Mutations in a minibinder against a Clostridium prohead protease

The target is a Clostridium prohead protease, possibly a single domain of it: MNIKTILAKDLGDKRIIDIVGQHIYFLHKDEEEKCDTYIEYEVISNKDSDFAGNKVIANTSTIQVDIFSKKSYIVLEETIKEVLKEKDYYYFDGADLYEKNTGLFHCAMRFKKQIFIKKG

The starting binder is an 80-residue miniprotein: NEELREELRELFKEFYRKVKKSFIEFRREVRKIKESVDGDDEEKLRALLGEDLDRFLFVVYLQVRSFIREMFYILREERN

Folding the sequences together gives this model.
Amino acid sequence: MNIKTILAKDLGDKRIIDIVGQHIYFLHKDEEEKCDTYIEYEVISNKDSDFAGNKVIANTSTIQVDIFSKKSYIVLEETIKEVLKEKDYYYFDGADLYEKNTGLFHCAMRFKKQIFIKKG
Amino acid sequence: NEELREELRELFKEFYRKVKKSFIEFRREVRKIKESVDGDDEEKLRALLGEDLDRFLFVVYLQVRSFIREMFYILREERN
Repeated sequence: MNIKTILAKDLGDKRIIDIVGQHIYFLHKDEEEKCDTYIEYEVISNKDSDFAGNKVIANTSTIQVDIFSKKSYIVLEETIKEVLKEKDYYYFDGADLYEKNTGLFHCAMRFKKQIFIKKG
Repeated sequence: NEELREELRELFKEFYRKVKKSFIEFRREVRKIKESVDGDDEEKLRALLGEDLDRFLFVVYLQVRSFIREMFYILREERN
């Protein structure tokens, strides 16, 4: 139950892939890769959150998904929020920035995700 | 090379301005929360201040990351 693996899989949803293709990067896109629109993702924090007795039964993670784009990202932003909401992520914060030297718009989104530990 | 130095100087000035603005806004929100929450509800005060601190740190993190990215972009363009 690794949140990094789960997030990578969830961001691989067809609706997202149809927009950005393979341009979804953990932590950092290599500057040598050229594209007009891409996603970076990361885990901001990862905490045990629920217990049965002294046993951990759930984990709560804060994750960040960043869109970088030379053009409008509104459709991609909405798509990511919709896909992740369906997969039980909770959107709680965001910001929009512009990098004038690179010409990139930047949309940062933060979500919380709770993962229950199954006995198996 | 004076052109490179001026580009980096302008980048630093803009970065500093953004961080300072974010800090001033954070202080303003802290004052509003302290004035609006009755002193008898310390748990609510801590929660709201915690949220504002988290927002401030999130924004500053984005500004630092953007600054670093743009600095490297300028340096790479000057090498090419």

Every structure and every effect described here comes from computational prediction, with nothing measured in a laboratory.

The binder triple mutation R65N/S66H/R69L is predicted to weaken binding to the target greatly. In the starting design, binder R65 forms salt bridges with target E42 and D66, while binder S66 rests against target E99. Binder R69 pairs with that same glutamate, lies against target F68 and hydrogen-bonds to target Y38. The variant cannot be placed reliably, plausibly because two positive charges are removed from an acidic site.

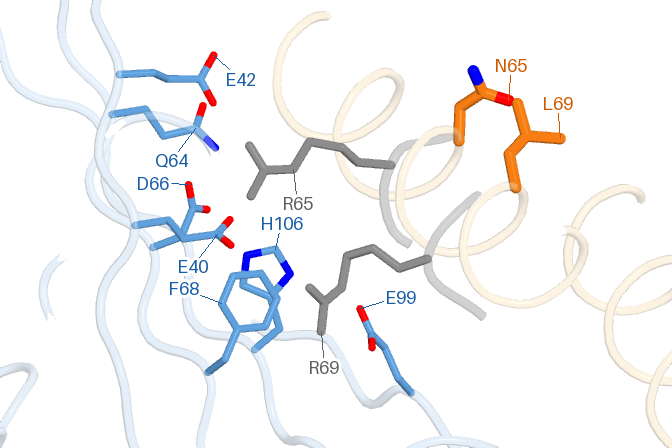
R65N and R69L, overlaid on the starting pose near target E42, D66, F68 and E99, with old side chains gray, new ones orange and target residues blue. The close-ups each come from a single predicted structure, whose polar contacts are dashed; only those that persist from model to model count as bonds in the text.

The F58W/S66H/Y73W variant's computed affinity declines sharply relative to the incumbent, which is still the starting design. Binder F58 lies across target D93, G94, A95, A108 and R110, and binder Y73 meets target loop residues N101 and T102. No dependable complex emerges. Tryptophan may be too large for the phenylalanine's site, although the three effects cannot be separated.

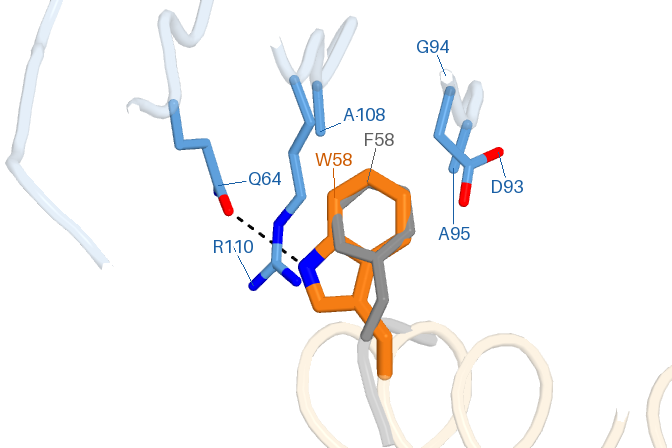
F58W beside target D93, G94, A95, A108 and R110.

Following E70Q, predicted binding to the target is enhanced. Like the glutamate, binder Q70 sits against target E99 and N101 and hydrogen-bonds to the backbone of target K100 and N101, though a further hydrogen bond to N101 disappears. The amide probably helps by preserving the fit while removing a negative charge beside target E99. This variant becomes the incumbent.

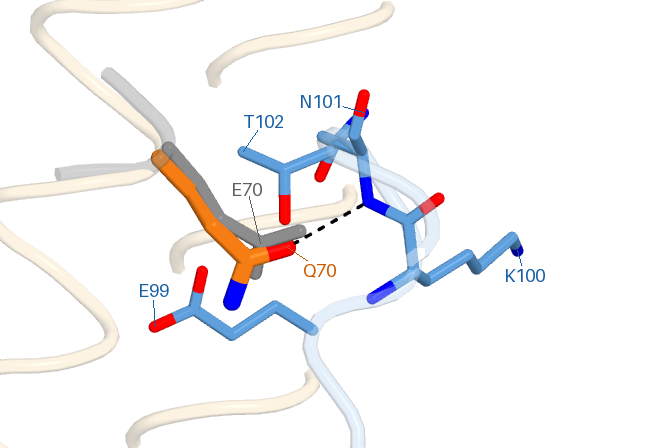
E70Q beside target E99, K100, N101 and T102.

Y61H leaves modelled binding essentially unchanged. Binder Y61 lies against target E42 and hydrogen-bonds to it, whereas the shorter histidine only grazes target E42 and R110. Binder S66 gains packing and a hydrogen bond with target E99, while binder R65, R69 and R76 lose interactions with target D66, Y38 and E31, respectively. The gains may offset the losses, and the incumbent keeps its tyrosine.

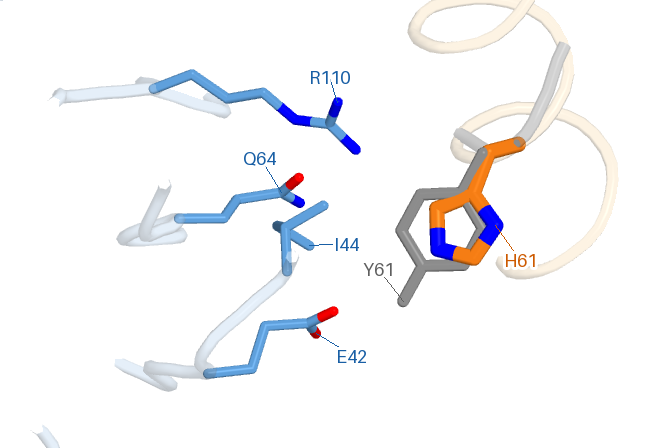
Y61H near target E42, I44, Q64 and R110.

In silico, the R65E variant's affinity falls far below the incumbent's. Binder R65 bridges target E42 and D66 and hydrogen-bonds to target H106, and with glutamate there the binder has no reliable placement. This single mutation isolates the importance of position 65, where charge reversal presumably turns attraction into repulsion.

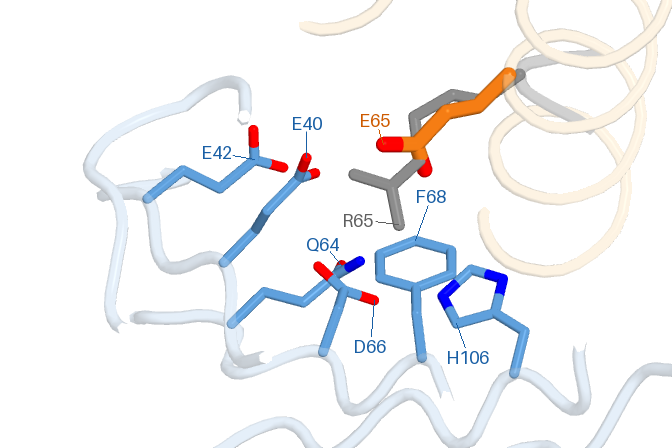
R65E near target E40, E42, D66 and H106.

Following F58Y/Y61K/S66Y, predicted binding is greatly reduced. The mutations add a hydroxyl to the binder ring that covers target G94 and A108, replace the tyrosine bonded to target E42, and put a bulky ring where serine just reaches target E99. Crowding is a possible cause, but without a credible pose the new contacts are unknown.

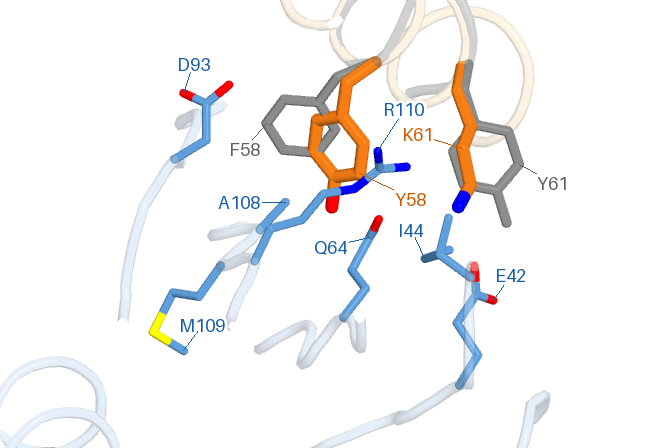
F58Y and Y61K, overlaid on the incumbent's pose near target E42, D93, A108 and R110.

I24E/D54E/V64I is predicted to strengthen binding. None of the original residues contacts the target steadily, and among the replacements only E54 reaches it, brushing target F92 and K112. Binder S66 settles against target E99, while binder R69 loses its hydrogen bond to target Y38 and binder R76 its packing with target E31. The longer acid at position 54 may approach the target lysine more easily, but its share is not isolated. All three mutations are carried forward.

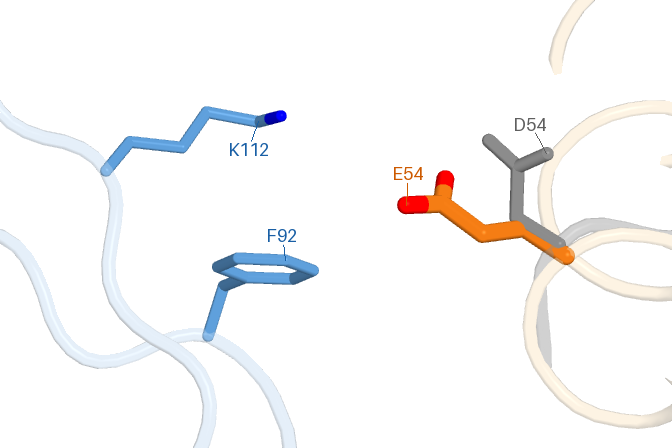
D54E near target F92 and K112.

With Y61H made again on this new background, computed affinity declines relative to the incumbent. The histidine keeps a hydrogen bond to target E42 but lacks the tyrosine's packing there, while binder R76 regains packing with target E31. The larger ring may fit better, although the earlier neutral result suggests that its advantage depends on the rest of the binder.

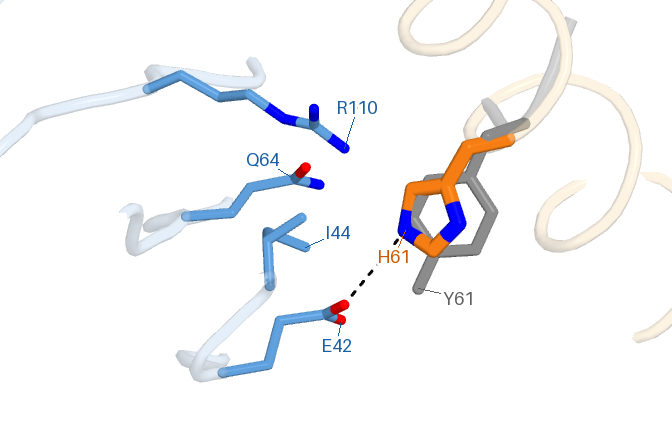
Y61H beside target E42, I44, Q64 and R110.

Following L75I, predicted binding is essentially unaltered. Neither residue makes lasting contact with the target, so exchanging these hydrophobic isomers probably matters little to the interface. The incumbent stands.

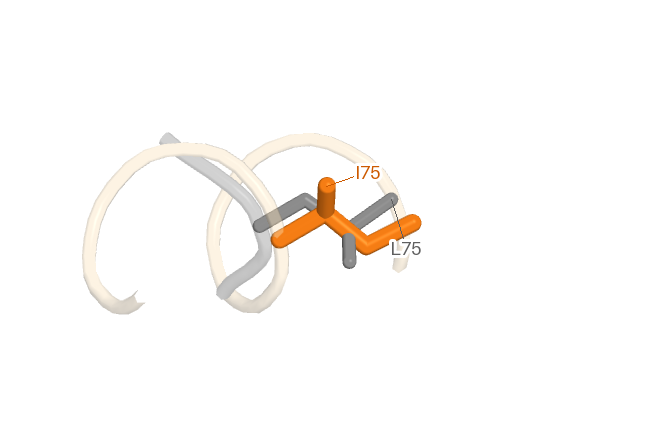
L75I, with no target residue near enough to draw.

E51Q/Q63H/Y73A strengthens modelled binding. Binder position 51 remains without steady contact, position 63 still skims target L97, and alanine gives up most of the tyrosine's contact with target N101 and T102. Elsewhere, binder E54 now lies against target F92 and forms a salt bridge with target K112. Binder R69 gains a hydrogen bond to target H106, and binder R65 loses a salt bridge to target E40. The benefit may therefore be indirect, and no one mutation can be credited. This variant becomes the incumbent.

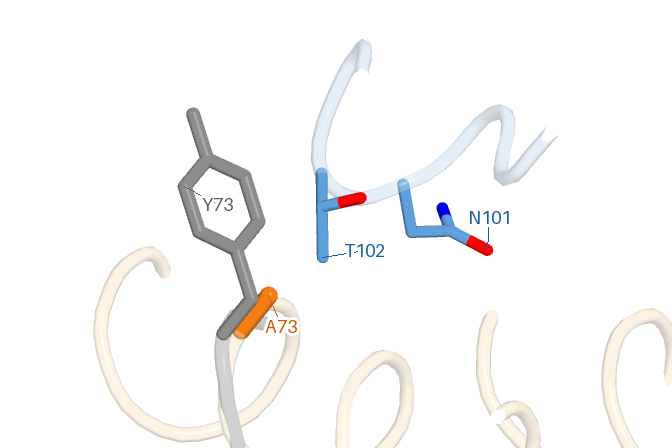
Y73A beside target N101 and T102.

In silico, the F72K variant's affinity is on par with the incumbent's. The phenylalanine has no stable target contact, and the lysine only just reaches target E31, apparently too marginally for the opposite charges to help. The mutation is not kept.

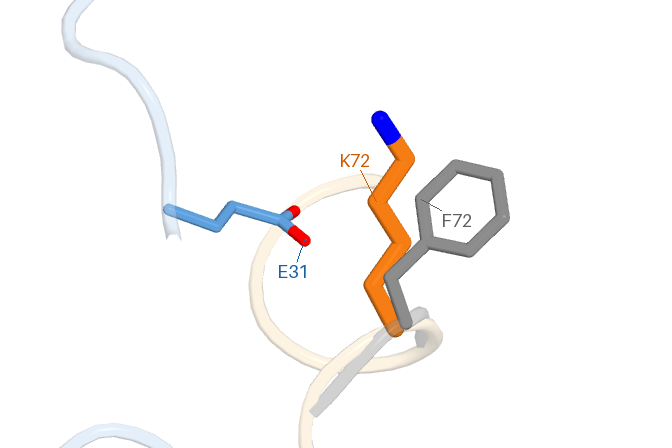
F72K near target E31.

Following Y61H/R65D/R76K, predicted binding drops steeply. Binder H61 retains only a trace of the tyrosine's contact with target E42, and binder D65 loses the arginine's salt bridge to that residue, merely brushing target H106. Binder K76 still pairs with target E31 but packs less, and binder R69 loses its hydrogen bond to target H106. Given R65E, the acid at position 65 is the likeliest cause, though it is not tested alone.

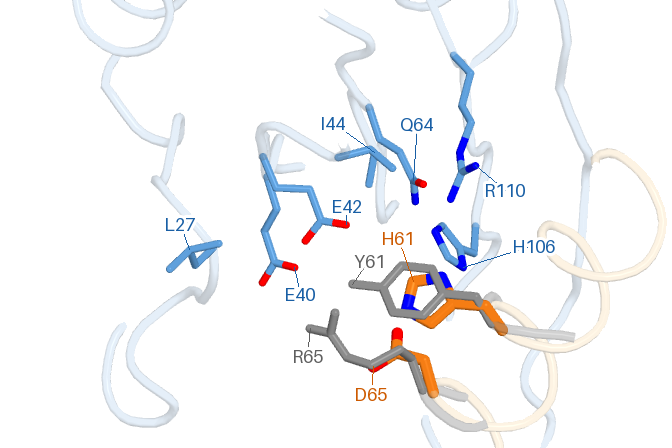
Y61H and R65D near target E40, E42, H106 and R110.

R55I/Y61D/S66I is expected to weaken binding severely. Binder R55 forms a salt bridge with target D93 and a hydrogen bond to the backbone of target G94, while binder S66 hydrogen-bonds to target E99. Isoleucine side chains can do none of this, and binder D61 would face the like-charged target E42. Any of these changes could explain why no trustworthy pose is found.

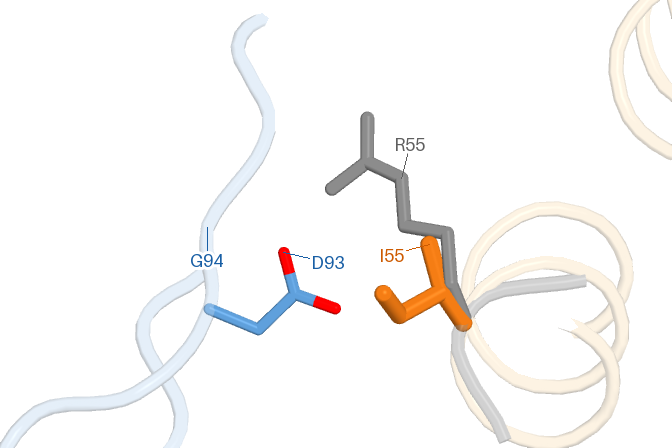
R55I, overlaid on the incumbent's pose near target D93 and G94.

The E7D variant's computed affinity roughly matches the incumbent's. This position in the binder's first helix keeps its charge and has no persistent target contact with either acid. Glutamate is retained.

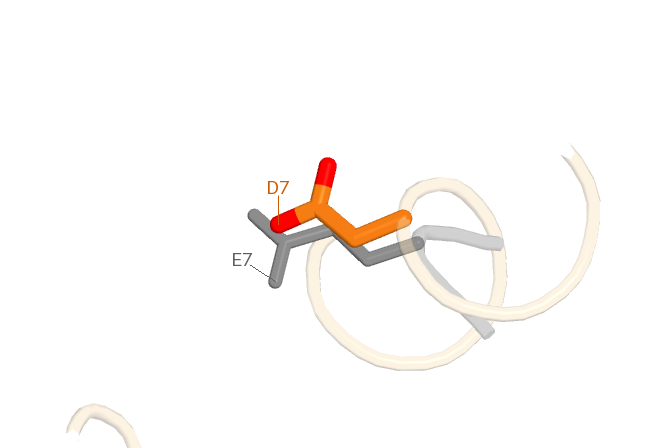
E7D, with no target residue close enough to show.

Following V19I/S36D/K44E, modelled binding is about the same. Binder positions 19 and 36 lie in the first helix and 44 in the second, and none engages the target before or after. Added negative charge seems tolerated away from the interface, but the mutations are not adopted.

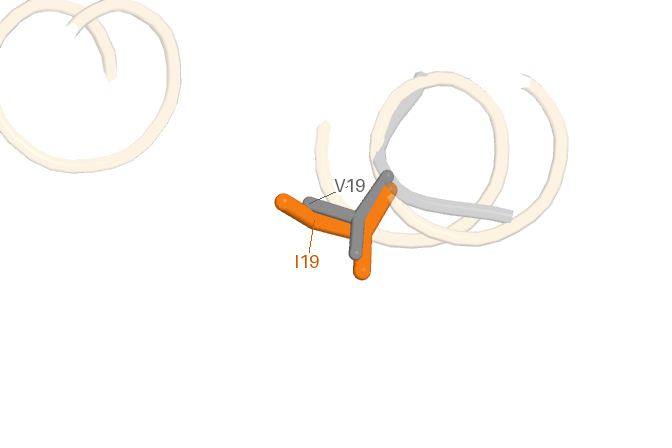
V19I, with no target residue in drawing range.

N80Q leaves predicted binding practically unchanged. The binder's last residue sits in a loop, where neither amide holds on to the target, and the incumbent is kept.

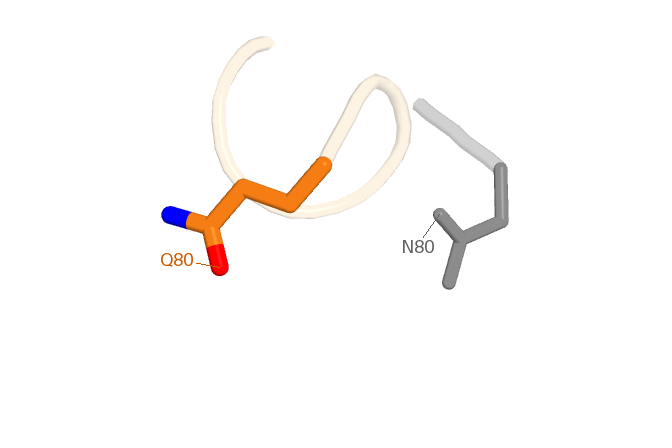
N80Q, with the incumbent overlaid on the variant's pose and no target residue near enough to draw.

In silico, the L62F/R69Y/R76K variant's affinity falls far short of the incumbent's. Binder L62 fits against target L97 and A108, binder R69 engages target F68, E99 and H106, and binder R76 pairs with target E31. The variant has no convincing bound arrangement. Phenylalanine may overfill the leucine's site and tyrosine cannot replace a salt bridge, but neither explanation is tested separately.

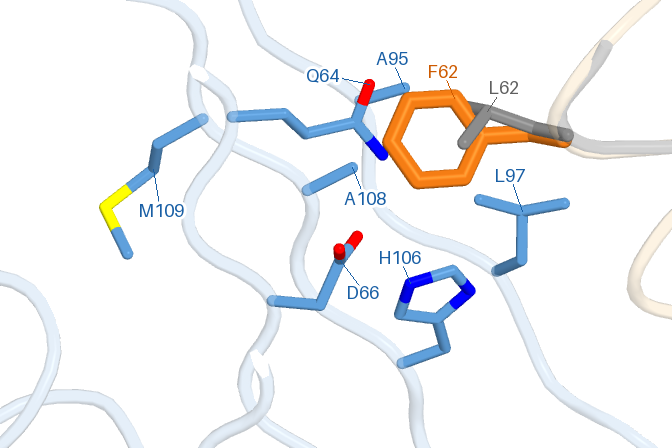
L62F, overlaid on the incumbent's pose near target A95, L97, H106 and A108.

Following S66Q, predicted binding is largely unaltered. Glutamine still rests against target E99 but trades the serine's hydrogen bond with it for one to the backbone of target Y98. Binder R65 gains a salt bridge to target D66, while binder R69 packs against target E99 and moves its hydrogen bond from target H106 to Y38. The added contacts bring no clear benefit, and serine stays.

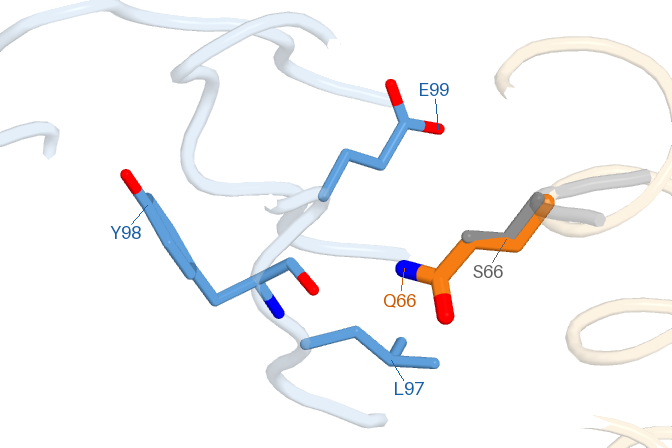
S66Q beside target L97, Y98 and E99.

The best design overall carries I24E, E51Q, D54E, Q63H, V64I, E70Q and Y73A, has a confidently modelled interface, and is predicted to bind far better than the start. Its sequence is: NEELREELRELFKEFYRKVKKSFEEFRREVRKIKESVDGDDEEKLRALLGQDLERFLFVVYLHIRSFIRQMFAILREERN

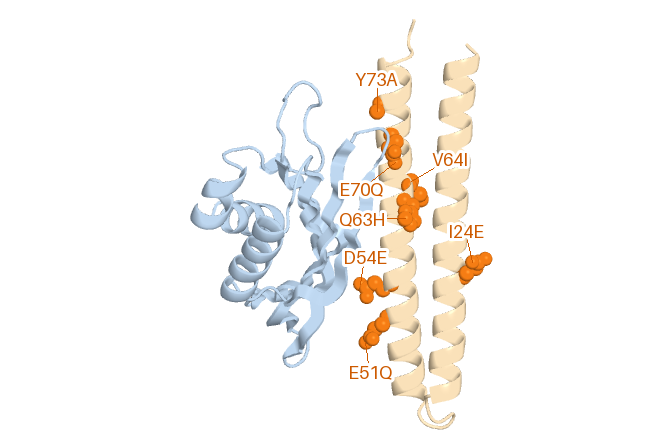
The whole final complex, with the target pale blue, the binder pale orange and side chains that differ from the start as orange spheres.

The predictions favor a binder whose second helix presents positive charges to the target's largely acidic strands and loops. Binder R55, R65, R69 and R76 pair with target D93, E42, E99 and E31, respectively. The evidence is strongest for R65, since the others change only in combination. Among these charges, binder F58 covers the target surface around G94, A108 and R110, and binder L62 supplies an aliphatic contact with target L97 and A108. At binder position 61, tyrosine both packs and hydrogen-bonds with target E42, and it matches or outperforms histidine.

Beside target E99 to N101, a neutral amide is favored over an acid at binder position 70, with binder I74 resting on target N101. Binder position 66 accepts polar serine or glutamine. Binder E54, which pairs with target K112, and the small A73 both belong to favorable combinations, without individual proof. The clearest thing to avoid is an acid at binder position 65. Larger rings at 58 or 62, uncharged residues at 55 or 69, lysine or aspartate at 61, and rings or isoleucine at 66 also warrant caution, although they appear only within combined mutations, all predicted to bind far more weakly.